Reshaping a nanobody against a Chitiniphilus shinanonensis protein

The starting design is a 116-residue nanobody that sits against helices and an adjoining loop of its target, a DUF4224 domain-containing protein from Chitiniphilus shinanonensis.

Target sequence: MIRLDRERLREITGLQQRGAQVRWFKRHFGVELPCDQAGPILTEQAFEALVNKRCGIFAGAEGVQSARPRVHPRSR

Starting nanobody: QVQLVESGGGLVQPGGRLRLSCAASGFTHVILAVQWYRQSPGTERELVAAILQLSGRTDYGDSVKGRFTISRDNAKTTVYLEMNSLKPEDTATYYCSAFVPPDEYWGRGTQVTVSS

Computed backbone of the complex, before any changes:
């Protein structure tokens, strides 16, 4: 399993500080990640699962949250 | 400033092929996932294909597996949907979406019509 490194975490979150990154994951994915000197501890596989769940990307039937669209319609 | 623009739709005969593009511009945060959806009149929107932008992992709906391929350019600003062996039931408006937490962004869609 490949852990997300410092550069990947900055790329994903847009944040430099590891404390801010941990809070970002809690805010947007509802997960409380352990953290070390390199930042939140999260593998690429686990992150992909979070994204799948959040977006409904073939993560099984329960991945329907992204099916509630923010399609143009609300802002015409 | 933020835009997703689909292109490449059109009218094609059964068995034909088309390549759709979804061009992303103006995004200041990384796009984590791009998806293609389609919708025909009288049906619910269907997830067709997805690509996770950081890993490049792809996935497909059962109805298009083996016929459609999602890919991206090296700059990750354009995502493609290569559609082969097109069937009349593939006729739909195809939409791309981009996940940039906390939001999902959507294009206007491009029409694909498969008919003789």

Numbering is sequential along each chain, with no antibody scheme. In the binder's CDR1, Val30 and Leu32 rest on target Ile12, while its CDR2 covers target Phe47, Glu48 and Val51. In CDR3, binder Phe99 lies among target Phe29, Val51, Arg54 and Cys55, and two prolines meet target His28.

All structures and binding effects here come from computation, and only experiments could confirm them. Replaced residues always belong to the binder, and the residues they touch belong to the target.

Problem: What happens with phenylalanine in place of Leu52 and methionine in place of Gln53, both in CDR2? Leu52 lies against target Glu48 and Val51, while Gln53 has no steady partner.

Solution: The predicted gain is large, and this variant becomes the running best. Phe52 keeps both contacts and adds Asn52 and Ile57, while Met53 finds no lasting contact. The broad ring probably covers this surface better, though neither replacement is tested alone.

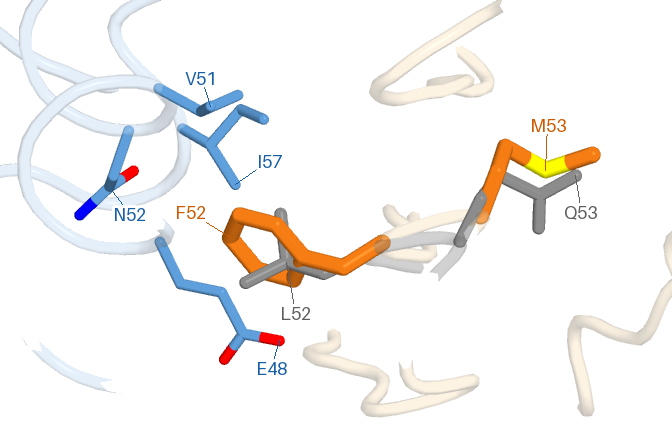
Phenylalanine in place of Leu52 and methionine in place of Gln53, with old side chains gray, new ones orange, and target Glu48, Val51, Asn52 and Ile57 blue. Dashes in these pictures mark polar contacts in a single prediction; only those that persist from model to model count as bonds in the text.

Problem: Ser55 in CDR2 hydrogen-bonds to target Glu48. How does asparagine in its place fare?

Solution: It brings a large predicted loss. The hydrogen bond survives, and neighboring binder Leu54 trades target Glu11 for Phe47. The site may prefer a small side chain, but the contacts do not explain so steep a drop.

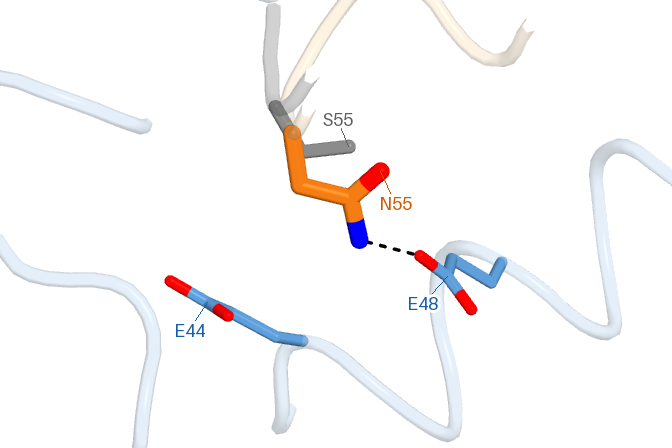
Asparagine in place of Ser55, with target Glu44 and Glu48.

Problem: What follows from arginine in place of His29 and proline in place of Val30, in CDR1? His29 has no steady contact here, and Val30 touches target Ile12.

Solution: A large loss is predicted. Arg29 only grazes Thr13 and Gly14, and Pro30 only brushes Glu11. Proline may restrict the loop as well as giving up a nonpolar contact, though either replacement could contribute.

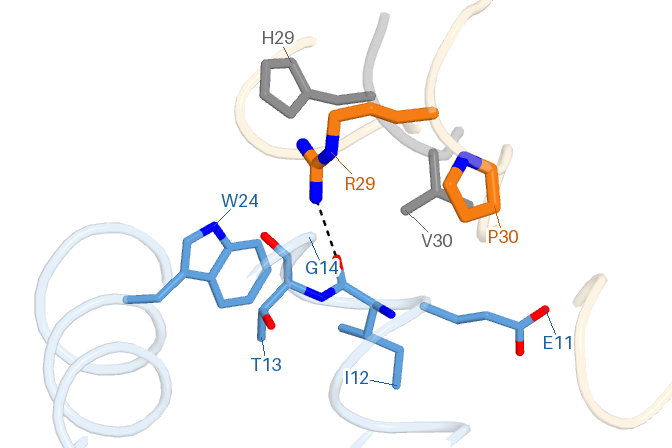
Arginine in place of His29 and proline in place of Val30, with target Glu11 through Gly14.

Problem: Glu104 in CDR3 skims target Arg54, Cys55, Arg68 and Arg70. What does lysine in its place do?

Solution: It gives a predicted gain and joins the running best. Lys104 hydrogen-bonds to the backbone of target Cys55, as binder Gln35 now does too. Lysine can donate a hydrogen bond where glutamate cannot, which may outweigh placing a positive charge near arginines.

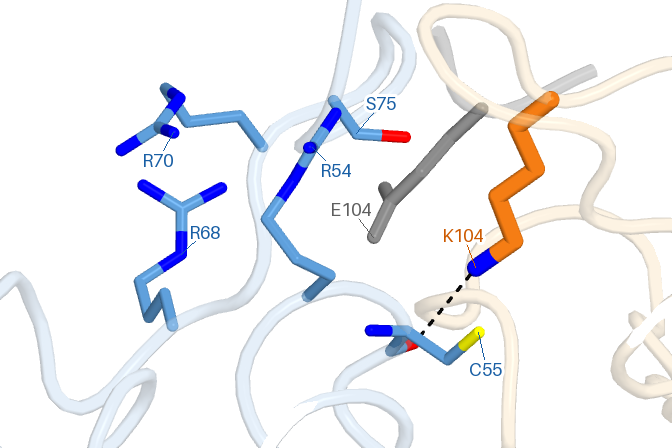
Lysine in place of Glu104, with target Arg54, Cys55, Arg68 and Arg70.

Problem: What about glutamine in place of Arg57, in CDR2, and proline in place of Phe99? Arg57 forms a salt bridge with target Glu48, and Phe99 contacts target Phe29, Val51, Arg54 and Cys55.

Solution: The result is a large predicted loss. The binder shifts, Gln57 hardly reaches Glu48, and Pro99 meets just Cys55 and Ile57. Losing the charge pair, the aromatic ring or both is the likely cause.

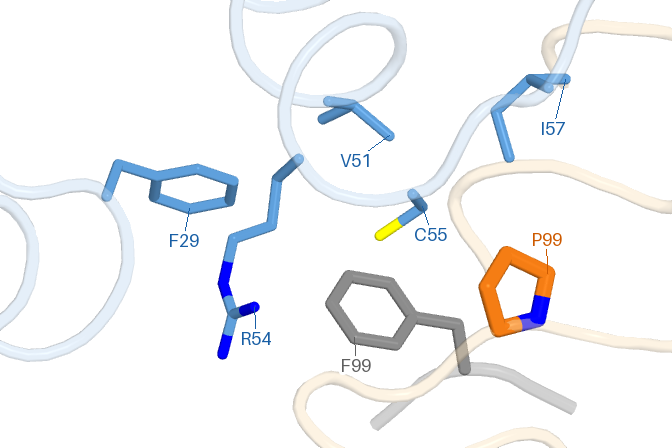
Proline in place of Phe99, with target Phe29, Val51, Arg54 and Cys55.

Problem: How does a variant fare with isoleucine in place of Phe52, glutamate in place of Asp59 in CDR2, and aspartate in place of Pro102 in CDR3? Phe52 touches target Glu48, Val51 and Ile57, and Asp59 touches Phe58. Pro102 rests on His28, its backbone hydrogen-bonded to Arg54.

Solution: It suffers a large predicted loss. In an altered pose, Ile52 misses Ile57, which Glu59 now touches, and Asp102 hydrogen-bonds to His28 but lacks the Arg54 bond. Poorer packing at positions 52 and 102 may be responsible.

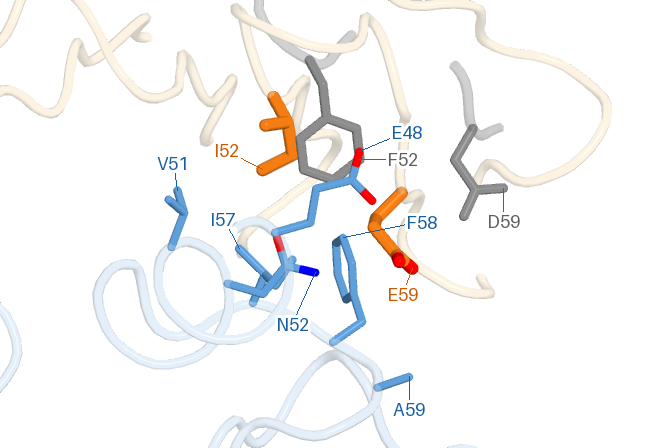
Isoleucine in place of Phe52 and glutamate in place of Asp59, with target Glu48, Val51, Ile57 and Phe58.

Problem: What comes of leucine in place of His29, leucine in place of Ala50 in CDR2, and threonine in place of Phe52? His29 now hydrogen-bonds to the backbone of target Thr13. Ala50 and Phe52 both touch Ile57, the ring also covering Glu48 and Val51.

Solution: Together they give a predicted loss. The binder moves, Leu29 lacks the Thr13 bond, and Leu50 meets Asn52 and Cys55. Thr52 hydrogen-bonds to Glu48, but binder Arg57 loses its salt bridge there. Reduced cover over target Ile57 plausibly adds to the cost.

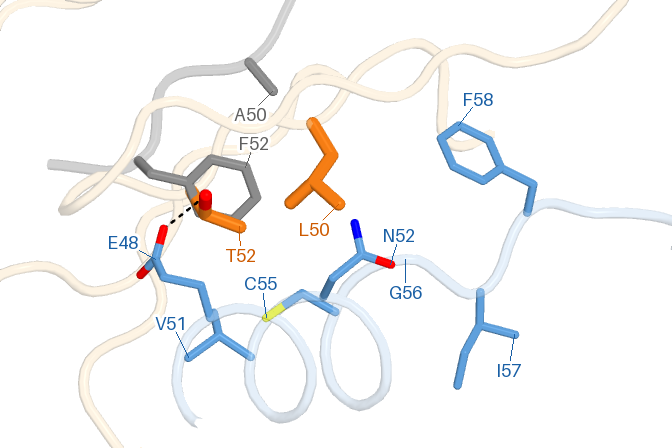
Threonine in place of Phe52 and leucine in place of Ala50, with target Glu48, Asn52, Cys55 and Ile57.

Problem: Ser55 bonds to target Glu48, and Phe99 fills the patch around target Phe29 and Val51. What happens with threonine in place of Ser55 and valine in place of Phe99?

Solution: The prediction is a loss. With the binder repositioned, Thr55 lies against Glu44 without the Glu48 bond, and Val99 reaches only Cys55 and Ile57. Valine seems too short to span the patch, though threonine may share the blame.

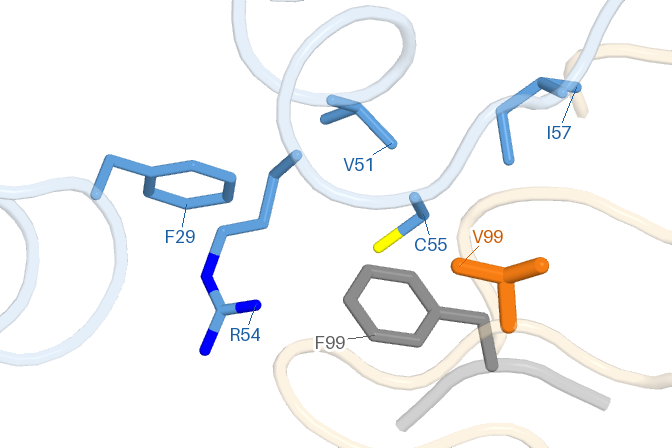
Valine in place of Phe99, with target Phe29, Val51, Cys55 and Ile57.

Problem: Leu32 in CDR1 leans on target Phe47. What is the effect of glutamate in its place?

Solution: Predicted binding is about level, and the running best stands. Glu32 keeps Phe47 and forms a salt bridge with Arg8 as the pose adjusts. Repulsion from nearby target Glu11 and Glu44 may cancel the benefit.

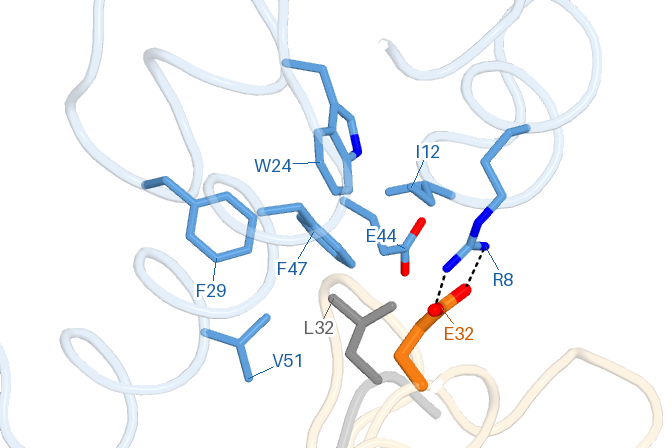
Glutamate in place of Leu32, with target Arg8, Glu44 and Phe47.

Problem: And isoleucine in place of Leu32, at the same contact with target Phe47?

Solution: This is a predicted loss. Ile32 adds Ile12 and Val51, yet binder His29 and Gln35 lose their hydrogen bonds to the target backbone. Branching close to the main chain may unsettle CDR1.

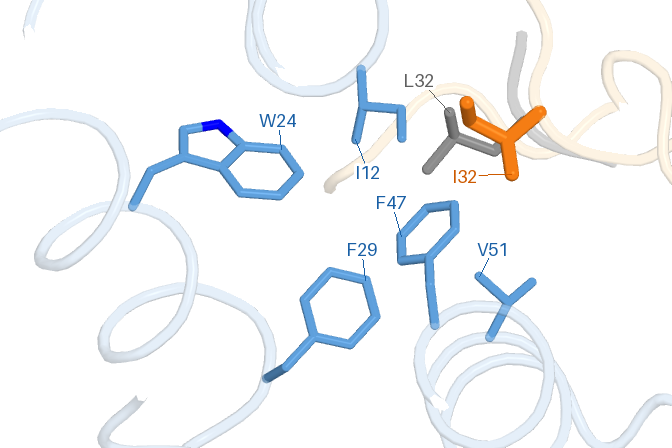
Isoleucine in place of Leu32, with target Ile12, Phe47 and Val51.

Problem: What results from isoleucine in place of Gln35, threonine in place of Leu54 and histidine in place of Pro101, one in each CDR? Gln35 bonds to the backbone of target Cys55 and touches Ile57. Leu54 meets Arg8, Glu11 and Ile12, and Pro101 lies on Trp24 and His28.

Solution: The predicted loss is large. The binder can no longer be placed reliably, so there are no contacts to interpret. Disturbing all three loops may remove too much support.

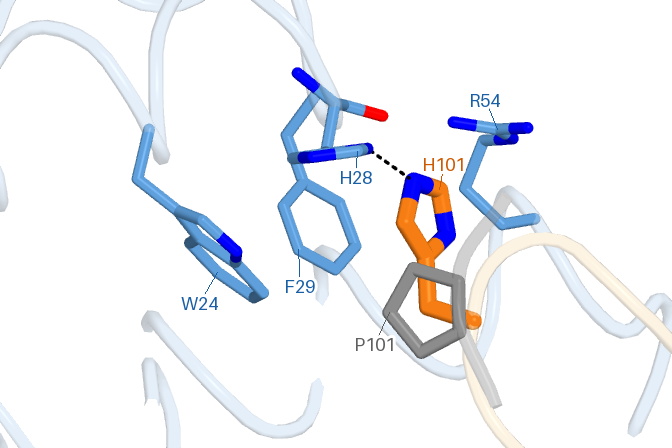
Histidine in place of Pro101, with target Trp24, His28 and Phe29.

Problem: Leu32 touches target Phe47, and Ser55 bonds to target Glu48. How do methionine in place of Leu32 and threonine in place of Ser55 fare?

Solution: The pair produces a large predicted loss. Met32 adds Ile12 and Val51, and Thr55 keeps the bond while adding Glu44, but binder His29 lets go of target Thr13. The altered side chains may displace their neighbors, though the contacts leave the size of the loss unexplained.

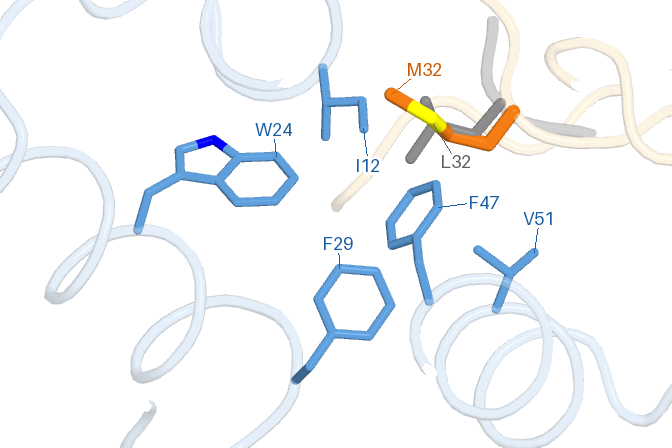
Methionine in place of Leu32, with target Ile12, Phe47 and Val51.

Problem: What about serine in place of Leu32, leucine in place of Gln35 and phenylalanine in place of Pro102? Leu32 contacts target Phe47, Gln35 contacts Cys55 and Ile57, and Pro102 contacts His28 and Arg54.

Solution: A large predicted loss follows, and no dependable binding arrangement emerges. Serine offers less surface, leucine's side chain cannot hydrogen-bond, and phenylalanine lacks proline's rigidity; any of these could matter.

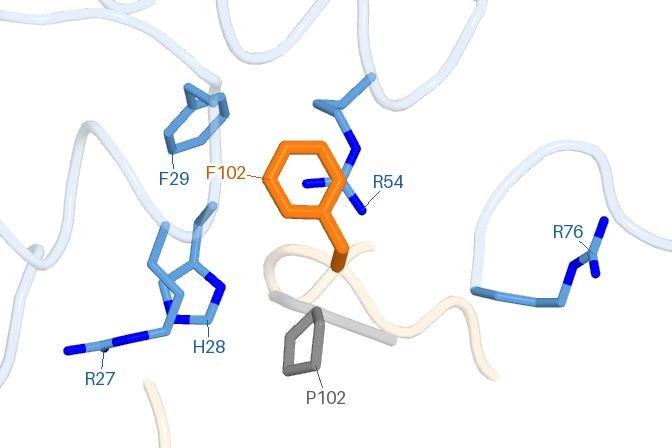
Phenylalanine in place of Pro102, overlaid on the earlier pose, with target His28, Phe29 and Arg54.

Problem: What happens in CDR1 with arginine in place of His29, glutamate in place of Leu32 and leucine in place of Ala33? His29 bonds to target Thr13, Leu32 touches Phe47, and Ala33 scarcely reaches Val51, Cys55 and Ile57.

Solution: A predicted gain carries all three into the running best. The binder resettles, with Arg29 hydrogen-bonded to the Ile12 backbone, Glu32 paired with Arg8, and Leu33 against Val51 and Cys55. Since Glu32 alone is neutral, leucine's fuller nonpolar contact is a plausible contributor, but its share is not isolated.

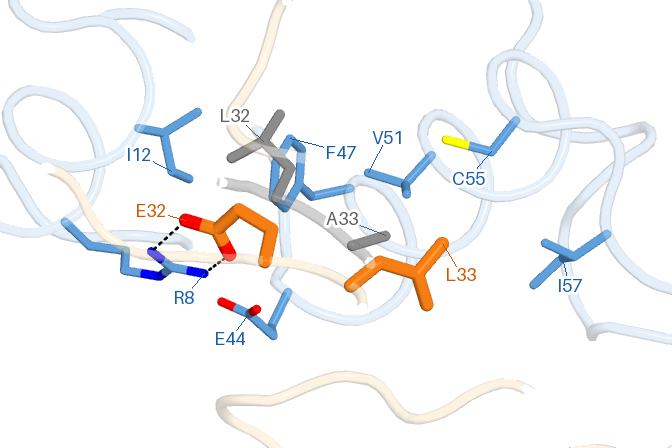
Glutamate in place of Leu32 and leucine in place of Ala33, with target Arg8, Phe47, Val51 and Cys55.

Problem: Leu54 now rests on target Arg8, while Val100 in CDR3 has no regular partner. What do tryptophan in place of Leu54 and glutamine in place of Val100 do?

Solution: The prediction is essentially unchanged, and neither is kept. Trp54 touches Arg8 and Glu44, while Gln100 remains unengaged. The added contact may be too exposed to help.

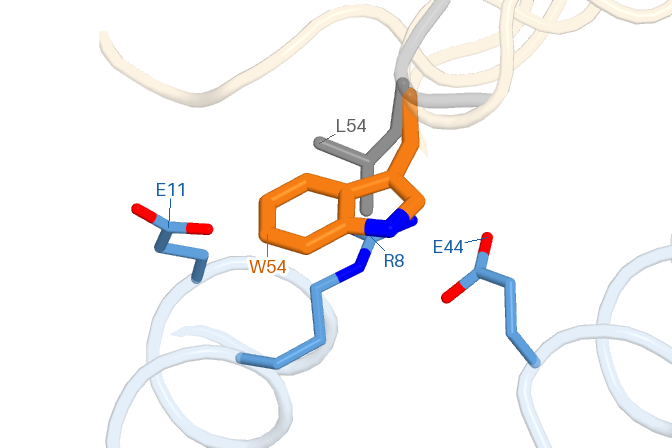
Tryptophan in place of Leu54, with target Arg8, Glu11 and Glu44 and the old binder overlaid on the new pose.

Problem: What follows from isoleucine in place of Glu32, tyrosine in place of Phe52 and alanine in place of Pro102? Glu32 pairs with target Arg8 and touches Phe47. Phe52 covers Glu48, Val51 and Asn52, and Pro102 meets His28 and Arg54.

Solution: This variant shows a predicted loss. In a shifted pose, Ile32 meets Phe47 and Val51, Tyr52 hydrogen-bonds to Asn52 but leaves Val51, and Ala102 keeps proline's contacts and adds Trp24. The missing salt bridge and reduced ring packing may outweigh the additions.

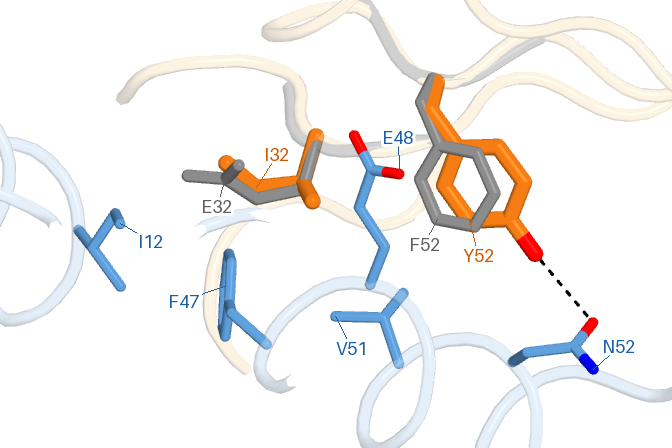
Isoleucine in place of Glu32 and tyrosine in place of Phe52, with target Phe47, Val51 and Asn52 and the old binder overlaid on the new pose.

Problem: What does tryptophan in place of Leu54, against target Arg8, do by itself?

Solution: Neither gain nor loss is predicted, so leucine stays. The pose moves and Trp54 again adds Glu44, suggesting that bulk here is tolerated but unrewarded.

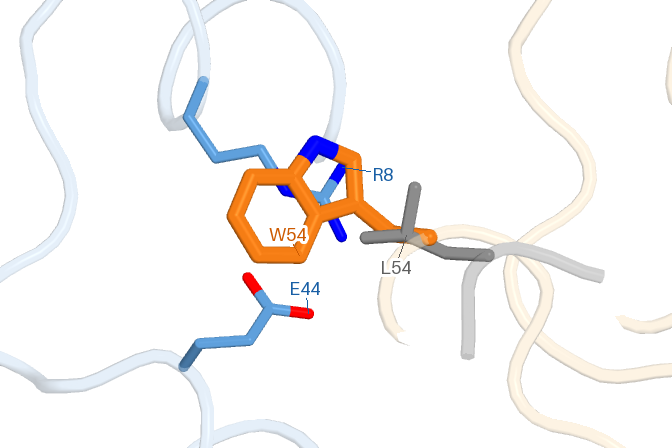
Tryptophan in place of Leu54, with target Arg8 and Glu44.

Problem: Arg57 pairs with target Glu48, and Phe99 spans target Phe29, Val51, Arg54 and Cys55. How do tyrosine in place of Arg57 and isoleucine in place of Phe99 fare?

Solution: They lead to a predicted loss. The binder shifts, Tyr57 merely brushes Glu48 and Arg70, and Ile99 retains only Cys55. The lost charge and lost ring probably both count, but cannot be separated.

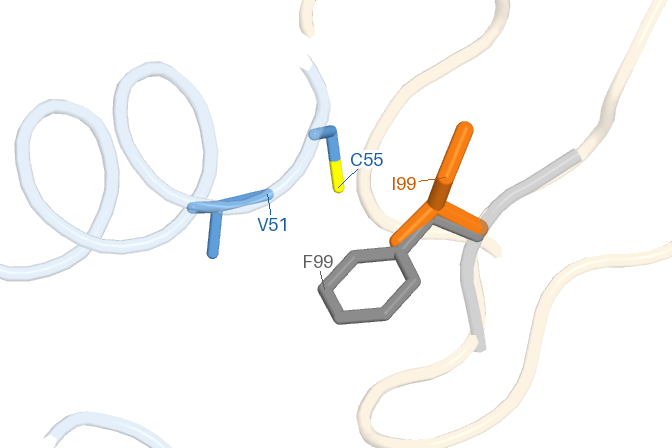
Isoleucine in place of Phe99, with target Val51 and Cys55 and the old binder overlaid on the new pose.

The best design overall carries Arg29, Glu32, Leu33, Phe52, Met53 and Lys104. It shows a large predicted gain over the start, with a confidently modelled interface.

Final sequence: QVQLVESGGGLVQPGGRLRLSCAASGFTRVIELVQWYRQSPGTERELVAAIFMLSGRTDYGDSVKGRFTISRDNAKTTVYLEMNSLKPEDTATYYCSAFVPPDKYWGRGTQVTVSS

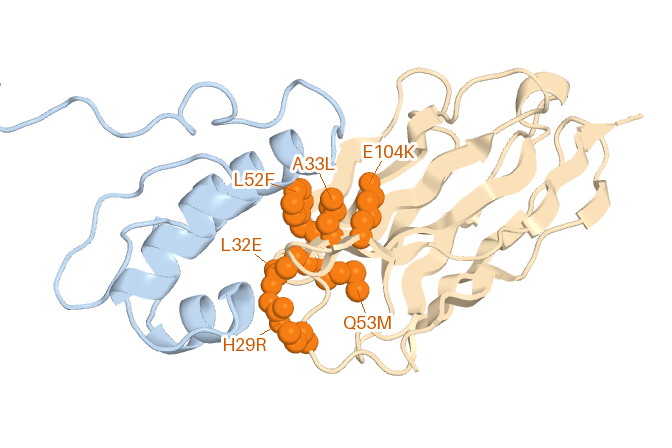
The final complex, with the target pale blue, the binder pale orange and side chains that differ from the start as orange spheres.

What does this target want from a binder? The predictions favor nonpolar cover around target Val51 and Cys55, supplied by binder Phe52, Phe99 and Leu33. Every variant that replaces either phenylalanine loses ground, although each carries other replacements too. Binder Pro101 and Pro102 offer compact rings to the patch of target Trp24, His28 and Phe29, and framework Leu47 covers target Ile57 and Phe58.

Around this core, they favor matched polar partners: binder Ser55 and positively charged Arg57 for target Glu48, and a hydrogen-bond donor at binder position 29 for the target backbone. Binder Glu32 pairs with target Arg8, but features in a gain only alongside Arg29 and Leu33. Lysine is preferred to glutamate at position 104, though its hydrogen bond is not among the final contacts, and position 54 accepts leucine or tryptophan.

The predictions argue against asparagine at binder position 55 and isoleucine at 32. Less directly, they disfavor threonine at 55, smaller side chains at 52 and 99, and changing contacts in several loops at once. Extra contacts alone are no assurance of a predicted gain, especially when existing hydrogen bonds are lost.